The surface this binder covers lies on an MPN domain-containing protein from Gammaproteobacteria. It is formed by two helices and the loop following each, and it mixes charged and nonpolar side chains.

Target sequence: MYQPTYGQGKLVELNEAPGEYYQLSHPVTADELMDIALEMANDRLKRGEALTSPMACRRSLTTLMRDLEREVFGVLFLDNHHRLIKFEVLFYGTIDSAAVYPREVVKRALTWNASAVILAHNHPSGVNEASQADRKITQRLVEALQLIDVRVLDHFIVGESITSFLERGWL

Starting design, a 69-residue minibinder: ESPTQILIEIMKDLLDEGDPRSPQVRPILRRIVQELMERSEFSEEDREELESLFDPQQLQIIRELIEEQ

Here is the predicted structure of the unmutated complex.
């Protein structure tokens, strides 16, 4: 039995190793291969597994965010079992002008009935260190989301590699 | 901006722009009212501001949500 495919059927999962090995049914362009990878990264976030494993979440976020040309700020909204409800990119901007409005994040958490969130943003420069602004907005979001009993589980900075606020002790 | 003010502003946005009776919006409004009622920082000045910010139909909806608690 084959598994669900990506890329409109161009990528086929091998029956003997489900979820581990895939082969192309047809030649694809480089752009098509990148689109397949993005589709897989989104699918892994949406599979309903608990997002308490840093390794799985890191890989998908890196795939989705590292190569974006501009800075974006996204939020993974999680249920009370830490499974993904929704990933949204909420803010766009340069590093100096990333205007993250805690009120909007609270509103979206209420809209999705989230119990927890994971924060993520990329640095197009490749720098994976958190700026002072990154630390300040993270603390403001922790305080704002506490109003509605929503826990910030982590904040990832996606640069050349990925940095976790939780692992660095910044949360 | 105080925690109470954040919740009041979200409630105003939802009442102005949404359908407060819809199954998507009403539970959010109920949750906000619950949080406002539980916060000890909700002052008489905040109550007077709330009455000036919302029209009579919106105030009636808020009152109904308070009574549901």
């Amino acid at each position: 039995m084959y598994q669900p495919t990506y890329g409109q059927g161009k990528l086929v999962e091998l029956n003997e190793a489900p979820g581990e090995y895939y082969q192309l049914s047809h030649p694809v362009t480089a752009d098509e291969l990148m689109d397949i990878a993005l589709e897989m990264a989104n699918d892994r976030l949406k599979r309903g597994e608990a997002l308490t494993s840093p390794m799985a979440c890191r890989r998908s976020l890196t795939t989705l965010m590292r190569d974006l040309e501009r800075e974006v700020f996204g939020v993974l909204f999680l249920d009370n079992h830490h499974r993904l409800i929704k990933f949204e990119v909420l803010f766009y901007g340069t590093i100096d002008s990333a205007a993250v409005y805690p009120r909007e994040v609270v509103k979206r958490a209420l809209t999705w009935n989230a119990s927890a969130v994971i924060l993520a943003h990329n640095h197009p420069s490749g720098v994976n260190e958190a700026s002072q602004a990154d630390r300040k907005i993270t603390q403001r979001l922790v305080e704002a989301l506490q109003l509605i009993d929503v826990r910030v589980l982590d904040h990832f900075i996606v640069g050349e590699s990925i940095t976790s606020f939780l692992e660095r002790g910044w949360l | 901006e105080s925690p109470t003010q954040i919740l009041i502003e979200i409630m105003k946005d939802l009442l102005d722009e949404g359908d407060p009776r819809s199954p998507q919006v009403r539970p959010i409004l109920r949750r906000i009212v619950q949080e406002l009622m539980e916060r000890s920082e909700f002052s008489e000045e905040d109550r007077e501001e709330l009455e000036s910010l919302f029209d009579p139909q919106q105030l009636q909806i808020i009152r109904e949500l308070i009574e549901e608690q």

All structures and binding effects here are computed rather than measured, and may be mistaken. Each step mutates the parent, meaning the best design so far.

## Step 1: E1D/P3L

If E1D/P3L is tested, it should come out behind the parent. The mutations shorten the binder's N-terminal acid and replace a proline early in helix 1. Neither design docks convincingly, so contacts cannot explain the difference.

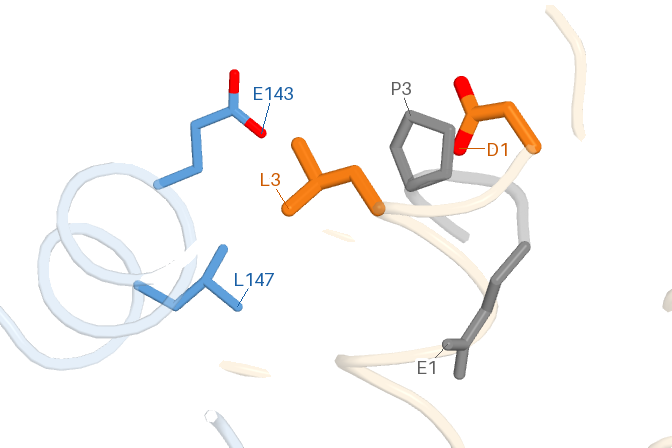
E1D/P3L near target E143 and L147, with the old binder laid onto the new pose, old side chains gray, new ones orange and target residues blue. These views use one predicted model apiece and draw its polar contacts as dashes; the text goes by what most predictions agree on, which may be fewer bonds.

## Step 2: I10Q

Modelling I10Q suggests poorer binding. A hydrophobic side chain in helix 1 becomes polar, but there is still no reliable pose to interpret.

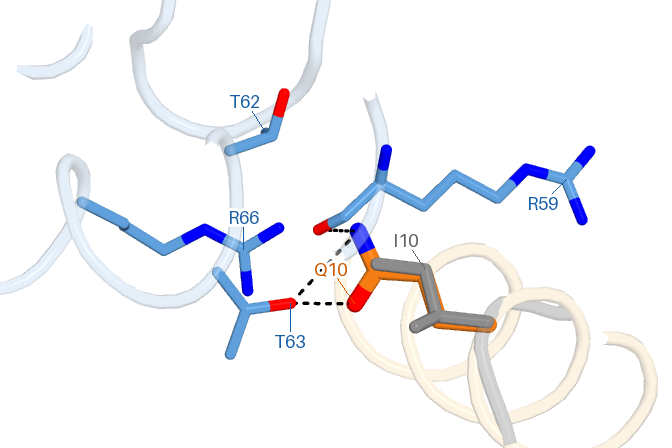
I10Q with target R59, T62, T63 and R66, the old binder laid onto the new pose.

## Step 3: P3M/E9Y

Computationally, the binder carrying P3M/E9Y compares unfavorably with the parent. Both mutations add bulk to helix 1, yet its placement remains uncertain. The starting design stays the parent.

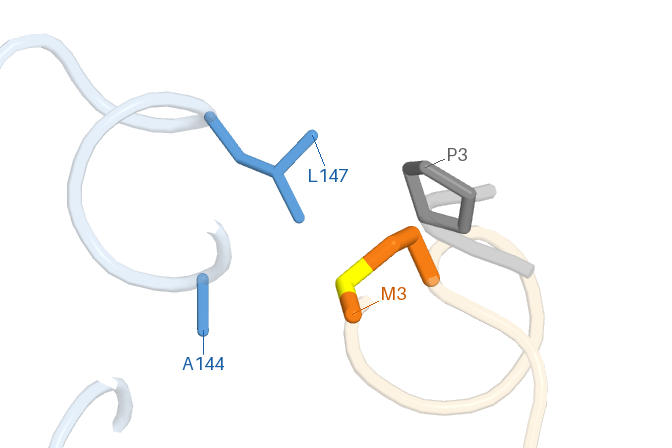
P3M with target A144 and L147.

## Step 4: I6F

With I6F, predicted affinity improves over the parent, and a well-defined pose appears. The new ring on helix 1 rests against target P102, R103 and V106 on one helix and A144 and L147 on the other. It probably anchors the binder by spanning them better than isoleucine can. I6F is carried forward.

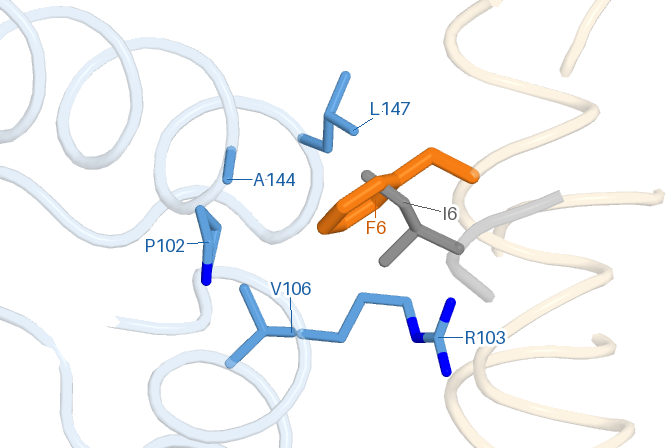
I6F with target P102, R103, V106, A144 and L147.

## Step 5: D13E

D13E is predicted to be unfavorable for binding. Either acid at this helix 1 position forms salt bridges with target R103 and K107, but the longer one also approaches target E104. That added repulsion may outweigh a new hydrogen bond from binder R31 to target N113. We keep D13.

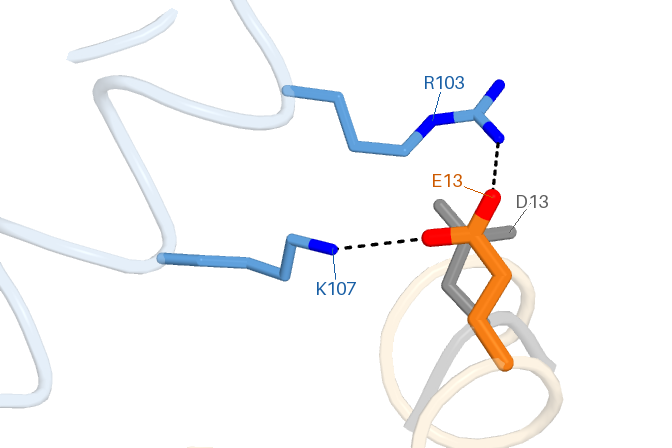
D13E with target R103 and K107.

## Step 6: E35L

E35L should come out ahead of the parent, by the calculation. On helix 2, the glutamate sits close to another acid, target D149, whereas leucine lies against target I148. Trading repulsion for hydrophobic contact is the likely benefit, even though binder R31 stops packing against target L110. E35L is kept.

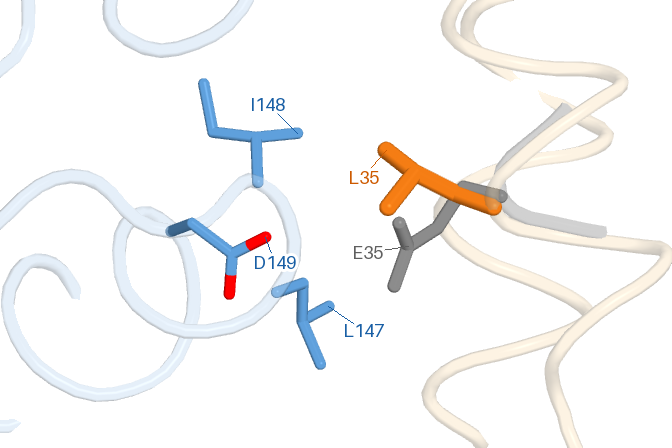
E35L with target L147, I148 and D149.

## Step 7: L7P

Modelling L7P suggests much poorer binding. L7 only grazes target I148, yet with proline the pose becomes unreliable. Proline lacks the backbone NH that a helix uses for hydrogen bonding, so I suspect it distorts helix 1 right beside F6. L7 stays.

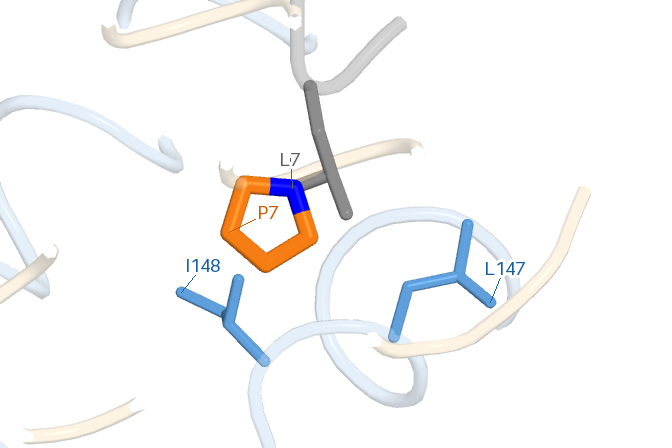
L7P with target L147 and I148.

## Step 8: I28M

Computationally, the binder carrying I28M binds better than the parent. Both side chains reach from helix 2 to target L110 and T111, and binder E9 loses its packing against target R103, so the contacts do not explain the gain. Flexible, unbranched methionine may simply fit more comfortably. I28M joins the parent.

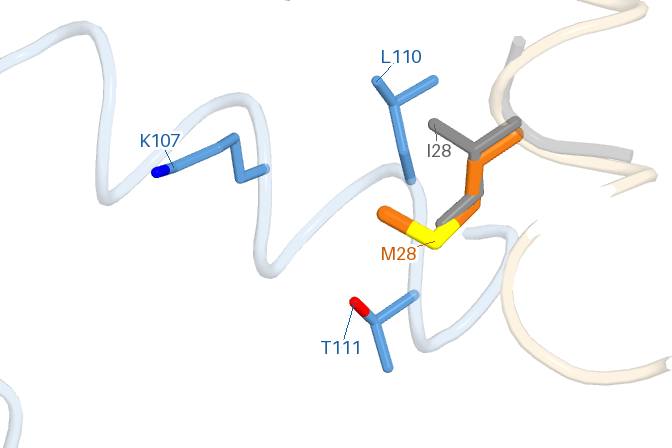
I28M with target K107, L110 and T111.

## Step 9: E9Q/P27R

With E9Q/P27R, predicted affinity rises above the parent's. On helix 2, P27 makes no persistent target contact, while arginine hydrogen-bonds to the backbone of target L110 and T111 and leans on N113. Carbonyls at a helix end are natural partners for arginine. Binder Q24 also gains a hydrogen bond to the T111 backbone.

On helix 1, Q9 packs against target R103 in place of E9's salt bridge. Binder F6 slips off target P102, and binder E17 nears the like-charged target E104. The arginine's bonds are a plausible source of the gain, but the two mutations are not separated. Both go forward.

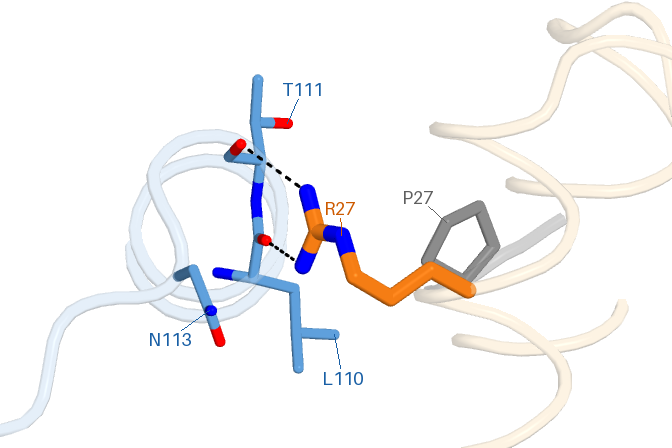
P27R with target L110, T111 and N113.

## Step 10: L35M

L35M is predicted to be about neutral for binding. Methionine covers target I148 as leucine does, suggesting that either nonpolar side chain serves. Binder F6 regains target P102, while binder E38 comes near the acidic target D149. The parent keeps L35.

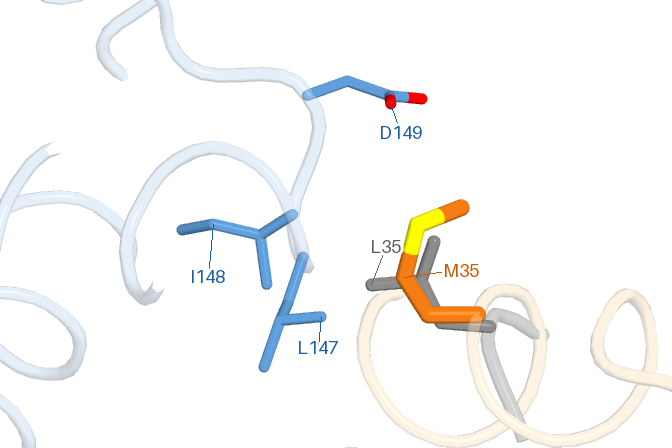
L35M with target L147, I148 and D149.

## Step 11: L7E

If L7E is tested, it should fall far behind the parent. Leucine just brushes target L147 and I148, but glutamate leaves no dependable pose. A charge is probably costly beside this hydrophobic patch, and L7 may also support the binder's own fold, which would fit the proline result too.

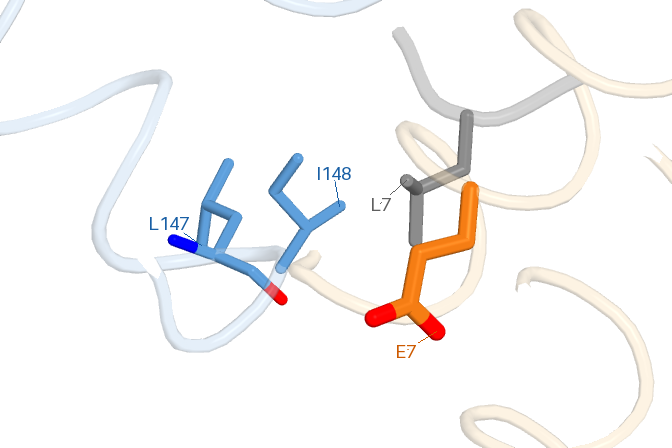
L7E with target L147 and I148.

## Step 12: F6Q/R27K

Modelling F6Q/R27K suggests far weaker binding. Q6 retains target L147 but loses R103, V106 and A144. K27 gives up the backbone hydrogen bonds to target L110 and T111 and scarcely reaches N113. Binder I10 also comes off target K107. Both helices lose contacts, and this pair alone cannot apportion the cost.

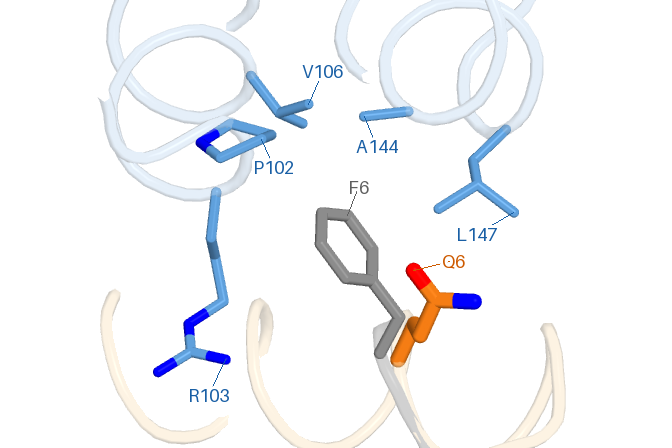
F6Q with target P102, R103, V106, A144 and L147.

## Step 13: I10M/R31Y

Computationally, the binder carrying I10M/R31Y binds less well than the parent. M10 meets target R103, V106 and K107, just as isoleucine does. On helix 2, Y31 exchanges arginine's salt bridge to target D149 for packing against L110 and I148 and hydrogen bonds to D149 and the I148 backbone.

Binder L14 gains contact with target K107 and binder E17 moves away from target E104, but binder D13 loses both its packing and its salt bridge with K107. The lost charge pairs may matter more than the new contacts, though neither mutation is isolated. The parent stands.

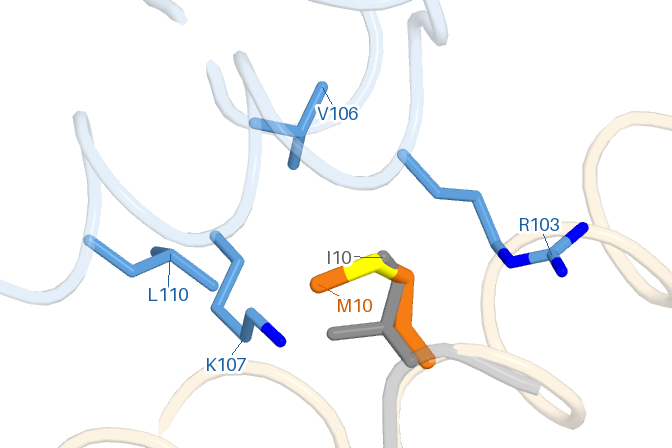
I10M with target R103, V106, K107 and L110.

## Step 14: D13E

With D13E on the current parent, predicted affinity is roughly retained. The salt bridges to target R103 and K107 persist, while the side chain's packing shifts from K107 to R103. Binder F6 picks up target P102, and binder L14 replaces I10 against K107. Here D13 is already close to target E104, which may be why glutamate no longer carries the penalty of step 5. D13 remains.

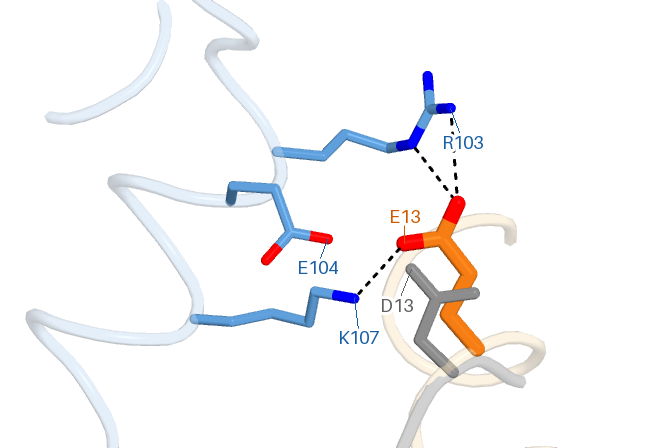
D13E with target R103, E104 and K107.

## Step 15: F6Q

F6Q alone is predicted to be unfavorable for binding. Again glutamine holds only target L147, and binder I10 loses target K107. This supports a need for a large nonpolar side chain between the target helices. The drop is smaller than in step 12, implying that R27K adds a cost of its own there.

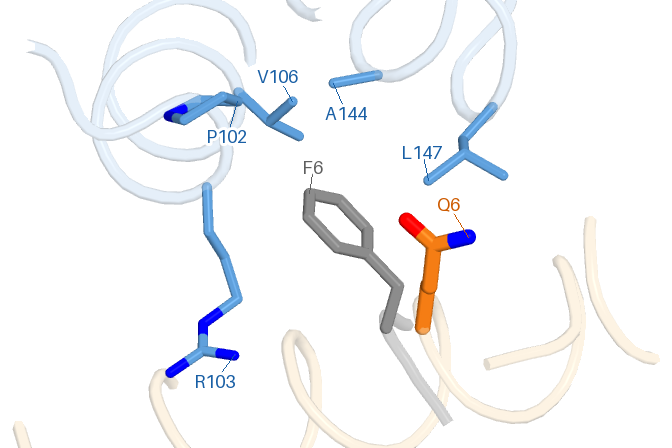
F6Q with target P102, R103, V106, A144 and L147.

## Step 16: R27Q/M28L

R27Q/M28L is expected to come out far behind the parent. Q27 has no lasting hold on the target, and L28 keeps target L110 but loses T111. Binder Q24 loses its bond to the T111 backbone, and binder R31 swaps its salt bridge with target D149 for a hydrogen bond to N113. Although F6 recovers target P102, helix 2 appears to loosen, and either mutation could contribute.

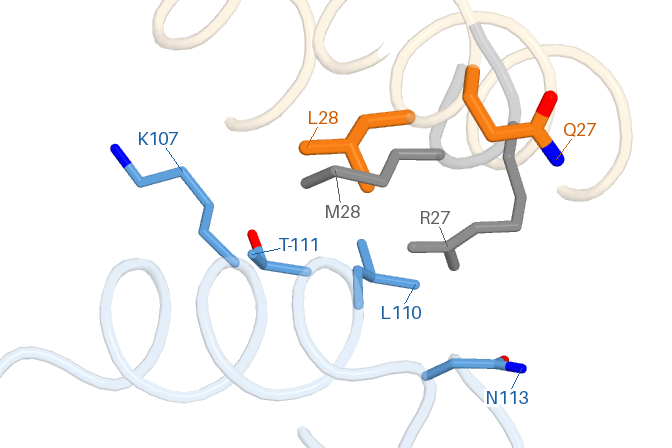
R27Q/M28L with target K107, L110, T111 and N113.

## What the target wants

The best design comes from step 9. It carries I6F/E9Q/P27R/I28M/E35L, docks in a well-defined pose and is predicted to bind far better than the start.

Final sequence: ESPTQFLIQIMKDLLDEGDPRSPQVRRMLRRIVQLLMERSEFSEEDREELESLFDPQQLQIIRELIEEQ

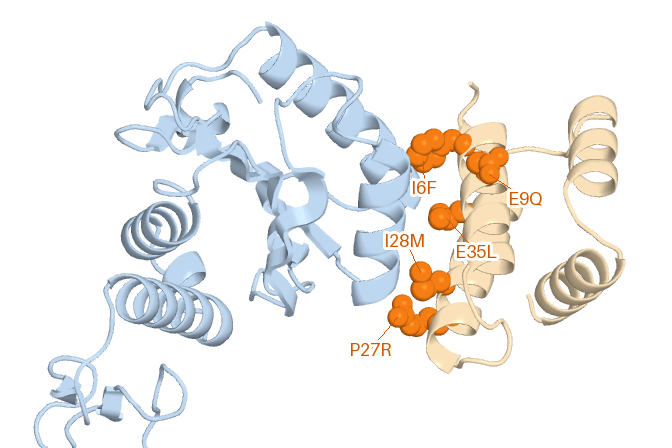
The final complex, with the target pale blue, the binder pale orange and side chains that differ from the start as orange spheres.

On binder helix 1, the predictions favor an aromatic ring at position 6, spanning target R103, V106, A144 and L147, with leucine beside it at 7. I10 extends the packing, and an acid at 13 pairs with target R103 and K107, aspartate being the safer choice. P3, Q9 and E17 add contacts with target L147, R103 and K107, respectively.

On helix 2, they favor arginine at 27 for the backbone of target L110 and T111, methionine at 28 against those same residues, and leucine or methionine at 35 over target I148. Binder Q24 bonds to the T111 backbone, I32 covers L110 and R31 pairs with target D149. The case for R27 and R31 rests on combined mutations, so it is less direct.

The predictions argue against glutamine at 6, proline or glutamate at 7, and lysine or glutamine in place of R27. They also suggest keeping acids off position 35, next to target D149, and caution with any new negative charge near target E104.